A minibinder against sex-regulated protein janus-B from Strongyloidea

Target, janus-B (possibly a single domain): MKCFIMSLFRVCSRSAFNTASKFARFSSRPFLVNKAWSHTMPLADVPDVDIDPSGTFKYILIKCTDNSTKEEKHIVRGYYKCHFHADVLKVAREAVGSAFKLKCVGGGRIKHDNAAKDILVYGYSQGYGQADHSISVEILKKRYPDYHITFSNEGY

Starting binder: SVEEWKSYAEELVRFIQENDFSDEEQKALLKAFLEELMASGLSDEEQLEVLNYLKEQFKENKMSDALQQALPAFIDRRFDNQ

In silico complex, binder last:
Amino acid sequence: MKCFIMSLFRVCSRSAFNTASKFARFSSRPFLVNKAWSHTMPLADVPDVDIDPSGTFKYILIKCTDNSTKEEKHIVRGYYKCHFHADVLKVAREAVGSAFKLKCVGGGRIKHDNAAKDILVYGYSQGYGQADHSISVEILKKRYPDYHITFSNEGY
Amino acid sequence: SVEEWKSYAEELVRFIQENDFSDEEQKALLKAFLEELMASGLSDEEQLEVLNYLKEQFKENKMSDALQQALPAFIDRRFDNQ
């Protein structure tokens, strides 16, 4: 059998390998420059919850890591406008910025009834898997202490 | 067959581990693998089985964050059309 990897080289065009631009490390100035112009905010200032106020929408549970301190926490994100869980992750990355590494550790859906003060967390993502919804519920309870908040590992 | 494609997934992992590829080069190799899989004639269910196997291989072999994030995003967009 011809090596499958060698056929991938033919498909994985030269442009993929030619984009490795050589780079001058001119920005190797000391940490002082980074500190002076950094948009770094502490991990605690990243909102634990950012979800739409009503509706049924895709949500993800994210492990958010501060790139400089290596501290991490879980955060919950969900938006009605997002058709895919990957879109939710993209919106979240844009909002928190490059100071943090965001890893989706599972997805699902949230049904948020703001008028009834009721949140249901359920379902899964085909690509990212099912979130540990119990973690998501604990986070949501802190943000919405007067709500009835439950989860189900059923549904999509 | 699914078994052949699982073997190809293992070859991809070994190839990436044995070479010093940048994140961009690794993502390009993954993209090429995915394109060949989509053109393979396997059913959607068979393709998903191969892709879930590759996800497990990336985790078990501690592949880069770039790869471990790119693959679930592809699966999500490809198969999460309900």

Every structure and outcome described here is computed, and none is measured.

1. With D65Q, Q69L and A73V applied to binder helix 4, binding to the target is presumably reduced. In the starting design, D65 forms a salt bridge with target K101, Q69 hydrogen-bonds to target R93, and A73 only grazes the surface. Glutamine lacks the charge and leucine the polar group for those interactions, but the candidate has no reliable pose that might separate the effects. The starting design remains the current lead.

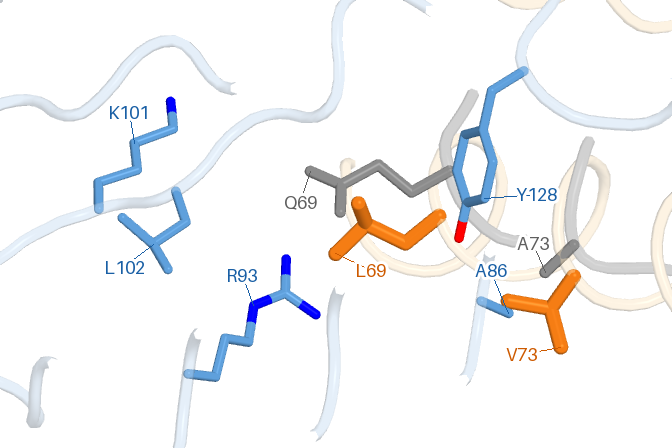
A73V and Q69L near target A86, R93 and Y128, with old side chains gray, new ones orange and target residues blue. Only one of the repeated predictions is pictured each time, with dashes for its possible hydrogen bonds; the text follows the consensus of the predictions, so the two can differ.

2. In simulations of the complex, the D76T variant is predicted to bind far less favorably than the current lead. From helix 4, D76 hydrogen-bonds to the backbone of target H85 and A86 and to the side chains of H85 and S125, while resting against Y128. The candidate cannot be placed with confidence. Threonine's lone, uncharged hydroxyl probably cannot replace a carboxylate that accepts hydrogen bonds from several directions. D76 stays.

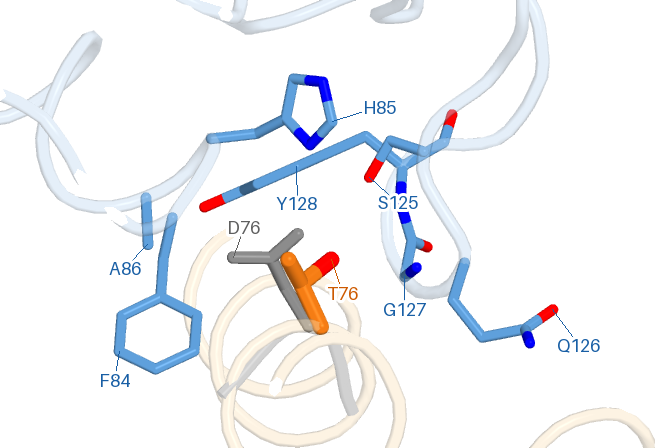
D76T laid onto the earlier design's pose, near target H85, A86, S125 and Y128.

3. The model suggests that Y8N in helix 1 and A32M in helix 2 leave affinity about where it was. N8 keeps the tyrosine's contact with target F4 but loses M1, while M32 lies against target C12 instead of V11. Binder E11 gains a hydrogen bond to the backbone of target I5. These exchanges may roughly balance, and neither mutation is kept.

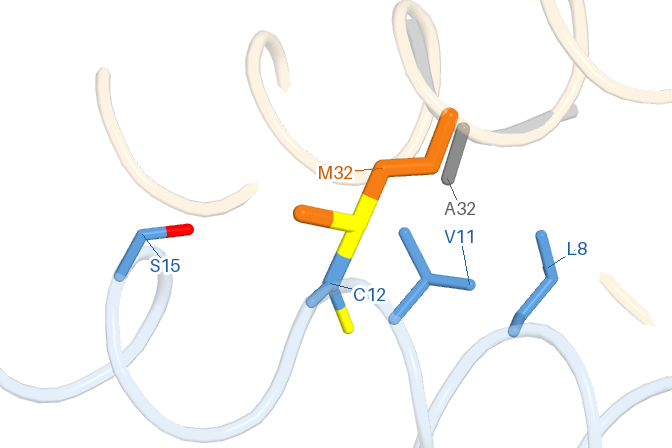
A32M beside target L8, V11 and C12.

4. If E11K, R77H and D80F were made, binding would probably be compromised. E11, in helix 1, lies against target M1 and I5. R77, in helix 4, covers target F84 and A86 and pairs with D87. D80, in the tail loop, pairs with target K58 and hydrogen-bonds to H85 and Y156. No dependable pose emerges. Removing the charges behind these salt bridges is a plausible cause, although no mutation is isolated. The lead is unchanged.

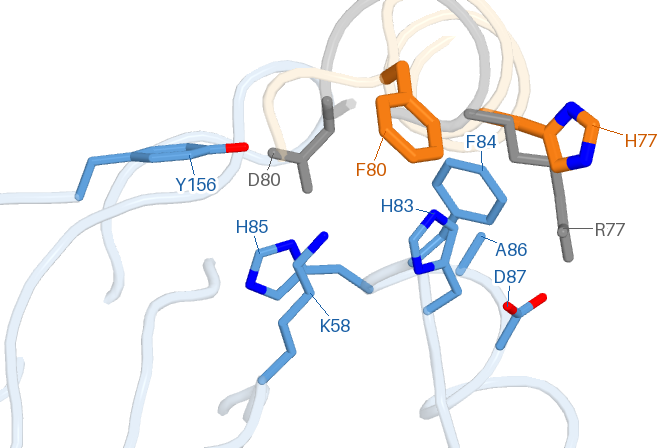
D80F and R77H near target K58, F84, H85, D87 and Y156.

5. With Y8W and E11R in helix 1 and A32Q in helix 2, binding is presumably maintained. W8 still meets target F4, R11 finds no steady partner, and Q32 touches target S7 as well as V11. Binder L29 moves from target C12 to V11, and binder F15 leaves I5. This face seems to tolerate rearrangement, which also makes position 11 a less likely culprit in candidate 4. The set is not adopted.

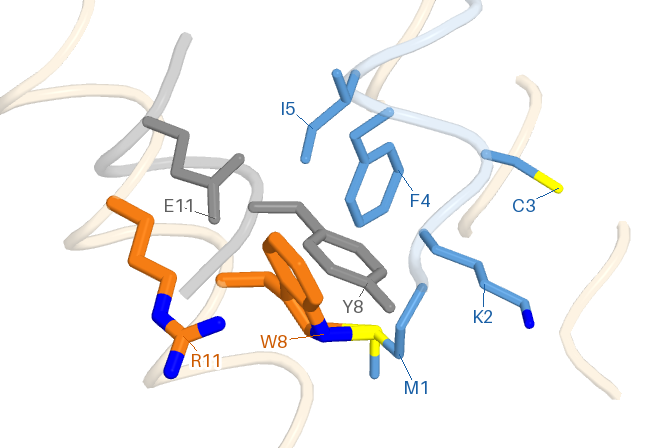
Y8W and E11R beside target M1, F4 and I5.

6. In simulations, the P72A variant is predicted to bind far more favorably than the current lead. Both proline and alanine sit against target Y128, but proline lacks the amide hydrogen that a regular helix needs. Alanine may therefore let helix 4 settle better on the target. Consistent with this, binder K55 in helix 3 gains a hydrogen bond to the backbone of target Q126, and D65 adds a salt bridge with target K103. This candidate becomes the current lead.

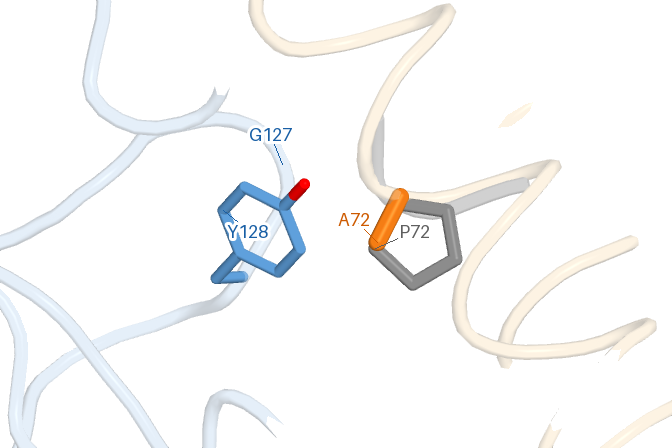
P72A beside target G127 and Y128.

7. The model suggests that F15I in helix 1 and Q82E at the C-terminus leave affinity essentially unchanged. F15 nestles against target I5 and F9, whereas the smaller isoleucine makes no lasting contact. Q82 rests on target Y156, whereas glutamate only brushes H83. Both original contacts appear dispensable here, and the lead stays as it is.

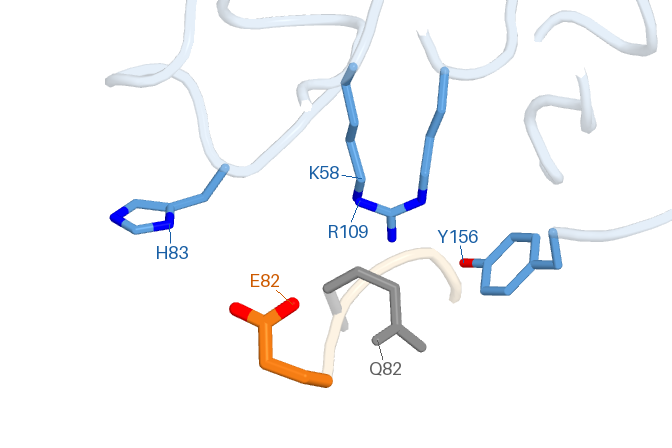
Q82E near target K58, H83, R109 and Y156.

8. If F15W in helix 1 and D65S and I75R in helix 4 were made, binding would probably be severely compromised. The candidate has no trustworthy pose. Serine gives up the charge that pairs with target K101 and K103, arginine replaces a compact hydrophobe lying along target Q126 and G127, and tryptophan adds bulk beside target I5 and F9. Any of these could contribute, and all are discarded.

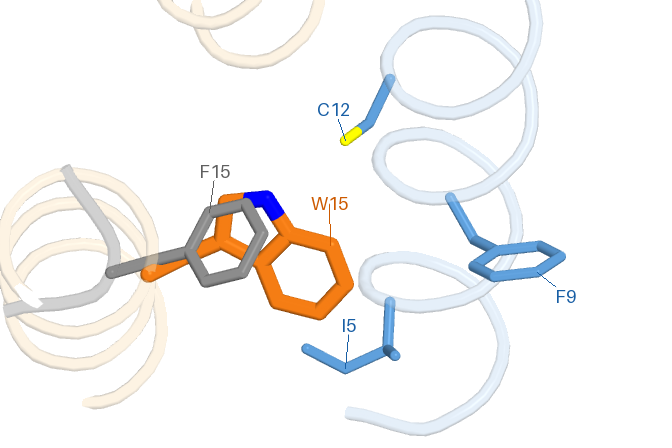
F15W beside target I5, F9 and C12.

9. With F15V in helix 1 and Q69E and A72L in helix 4, binding is presumably reduced. V15 loses target I5 and F9. E69 forms a salt bridge with target R93, replacing the lead's contacts with K103 and the C104 backbone. L72 spreads over target G127 as well as Y128, while binder W5 and F33 slip off target F4. The larger leucine may disturb how the binder sits, but its share is uncertain. The lead is retained.

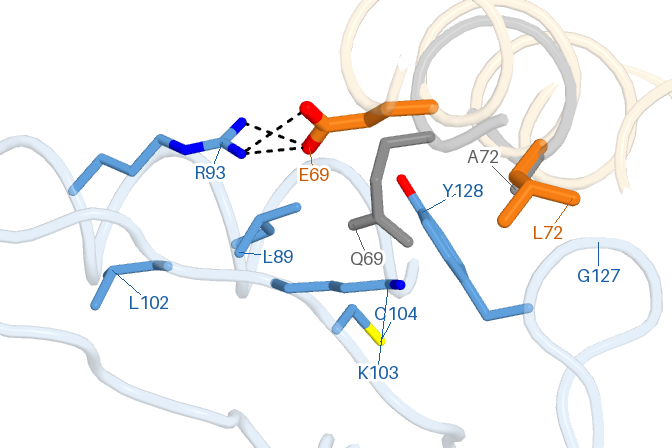
Q69E and A72L near target R93, K103, C104, G127 and Y128.

10. In simulations, the variant with F33L in helix 2 and D65Q in helix 4 is predicted to bind less favorably than the current lead. L33 keeps target F4 but no longer reaches L8. Q65 hydrogen-bonds to target K103, whereas aspartate forms salt bridges with both K101 and K103. Lost hydrophobic coverage and lost charge pairing are both credible explanations, so the result cannot be assigned to either. Neither mutation is kept.

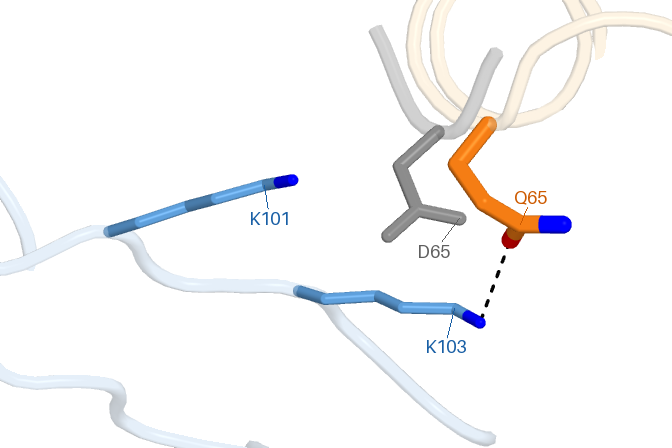
D65Q beside target K101 and K103.

11. The model suggests that A28I in helix 2 and F79L in helix 4 leave affinity lower than before. Residue 28 only skims target C12 in either form. L79 lies more closely against target Q126 than phenylalanine does, but binder D80 loses its packing against Q126 and Y156. These small shifts do not clearly explain the outcome. The lead is unchanged.

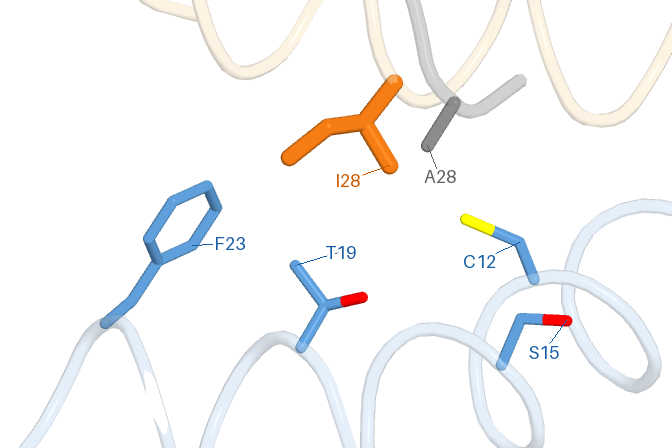
A28I near target C12, S15 and T19.

12. If Q82H were made, binding would probably be all but untouched. The terminal glutamine rests on target Y156, and histidine has no steady partner. Binder A28, A32 and E36 pick up distant contacts with target A16, C12 and L8, to no evident benefit. As in candidate 7, this side chain seems to matter little, and the mutation is set aside.

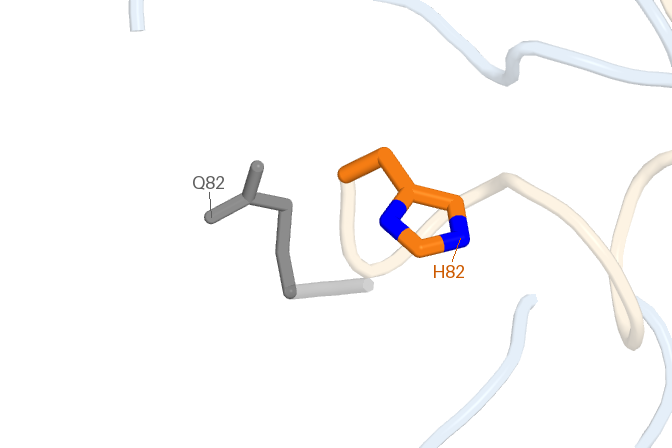
Q82H with the old binder laid onto the new pose, and no target residue close enough to draw.

13. With Y8K in helix 1 and N81R in the tail, binding is presumably enhanced. K8 touches target F4, as tyrosine does. N81 hardly reaches target Y156, whereas R81 hydrogen-bonds through its own backbone to target R109 and Y156. Binder F21 and E36 also gain packing on target F9 and L8. A better-seated tail may be responsible, though N81R is not tested alone. Both mutations enter the current lead.

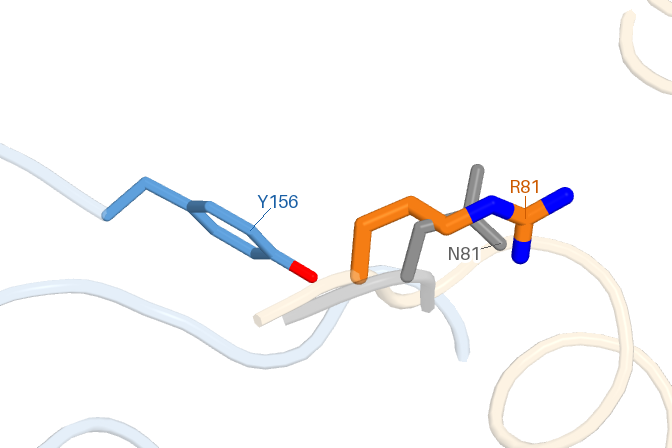
N81R beside target Y156.

14. In simulations, the variant with Q69D and R77Y in helix 4 and Q82H in the tail is predicted to bind more favorably than the current lead. D69 trades target K103 and C104 for a salt bridge with R93. Y77 still covers target F84 and A86, and replaces arginine's salt bridge to D87 with a hydrogen bond and packing. H82 loses a backbone hydrogen bond to target R109. Binder D80 gains target F84 but loses bonds to H85 and Q126. Since Q82H alone was neutral earlier, the helix mutations are the likelier contributors, although an R93 salt bridge did not rescue candidate 9. All three are carried forward.

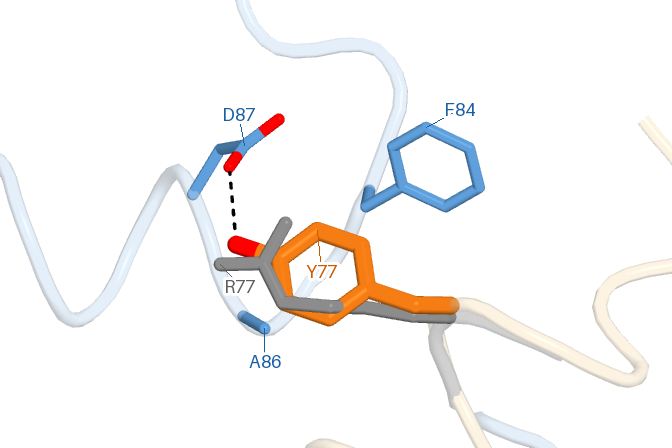
R77Y beside target F84, A86 and D87.

15. The model suggests that W5I, F33M and Y77L, in helices 1, 2 and 4, leave affinity much lower than before. I5 of the binder loses target F4, M33 keeps F4 but loses L8, and L77 retains only target F84, having no hydroxyl for D87. The pose shifts, and binder F21 comes away from target F9 and F17. Removing these aromatic rings together probably loosens both contact patches. The lead is retained.

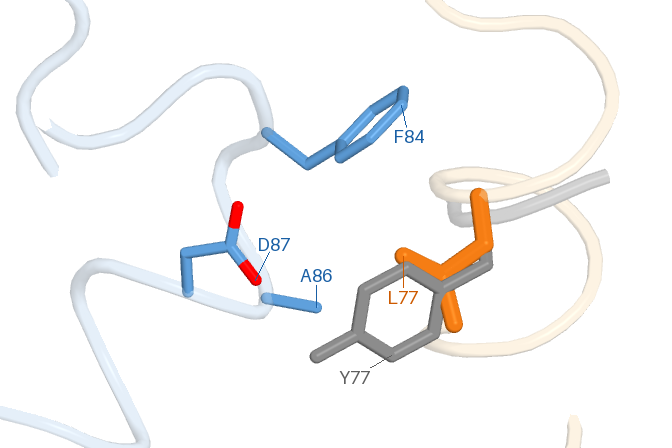
Y77L beside target F84, A86 and D87.

16. If E25F in helix 2 and A73M in helix 4 were made, binding would probably be little affected. F25 exchanges glutamate's contact with target F17 for F9, C12, S13 and A16, but binder F21 and L29 also lose F17. M73, like alanine, only grazes target A86 and Y128. The new packing seems merely to replace the old, and neither mutation is adopted.

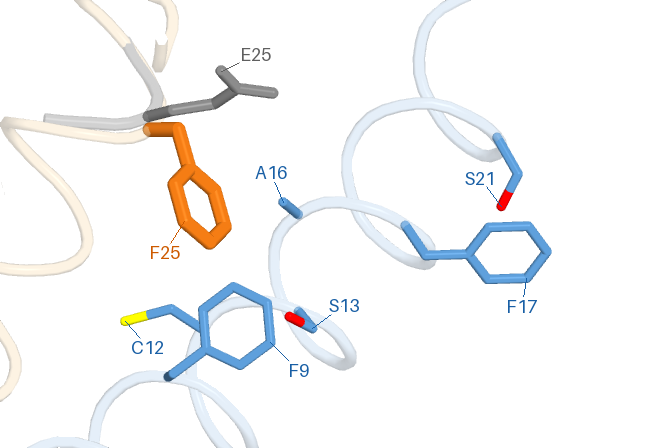
E25F near target F9, C12, S13, A16 and F17.

17. With K8N applied to helix 1, binding is presumably maintained. Asparagine touches target F4 just as lysine does. Elsewhere, binder A32 gains target V11, while binder F21 and L29 lose F17. Lysine's charge thus appears unnecessary, which indirectly points to N81R in candidate 13. The lead keeps K8.

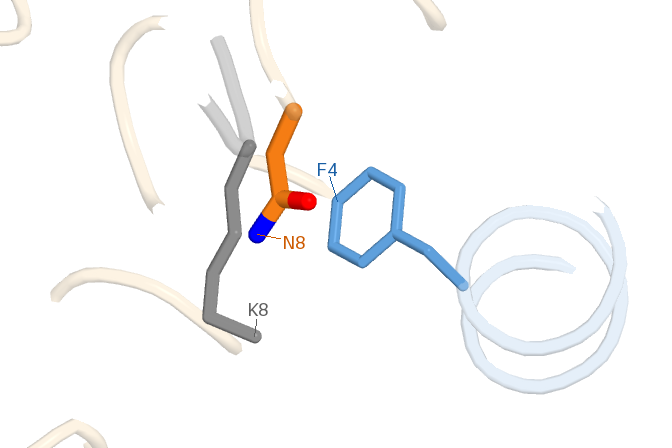
K8N beside target F4.

The best design overall is candidate 14, which carries Y8K, Q69D, P72A, R77Y, N81R and Q82H. It has a confidently modelled interface and is predicted to bind far better than the starting design.

Final binder: SVEEWKSKAEELVRFIQENDFSDEEQKALLKAFLEELMASGLSDEEQLEVLNYLKEQFKENKMSDALQDALAAFIDYRFDRH

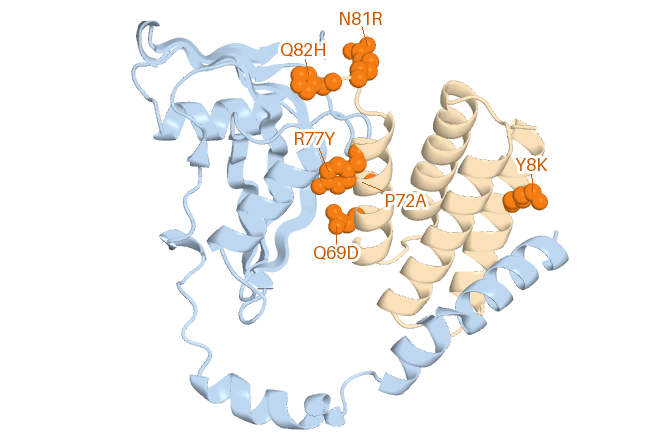
The final complex, with the target pale blue, the binder pale orange and side chains that differ from the start as orange spheres.

For this target, the predictions favor a binder anchored through helix 4 and its tail. The clearest preferences, each tested alone, are aspartate over threonine at binder position 76, facing target H85 and A86, and alanine over proline at 72, against target Y128. Evidence from combined mutations favors acidic side chains at binder 65, 69 and 80, opposite target K101 and K103, R93 and K58 respectively. It also favors isoleucine at 75 along target Q126 and G127, tyrosine at 77 over target F84 and D87, and arginine at 81 beside target Y156.

On the other patch, the predictions favor keeping aromatic binder W5 and F33 against target F4 and L8, while binder positions 8, 11, 32 and 82 appear permissive. They argue against neutralizing the acidic anchors, placing proline or perhaps a bulky residue at 72, and stripping several aromatic rings at once. Larger side chains at the margins bring no predicted gain in these candidates.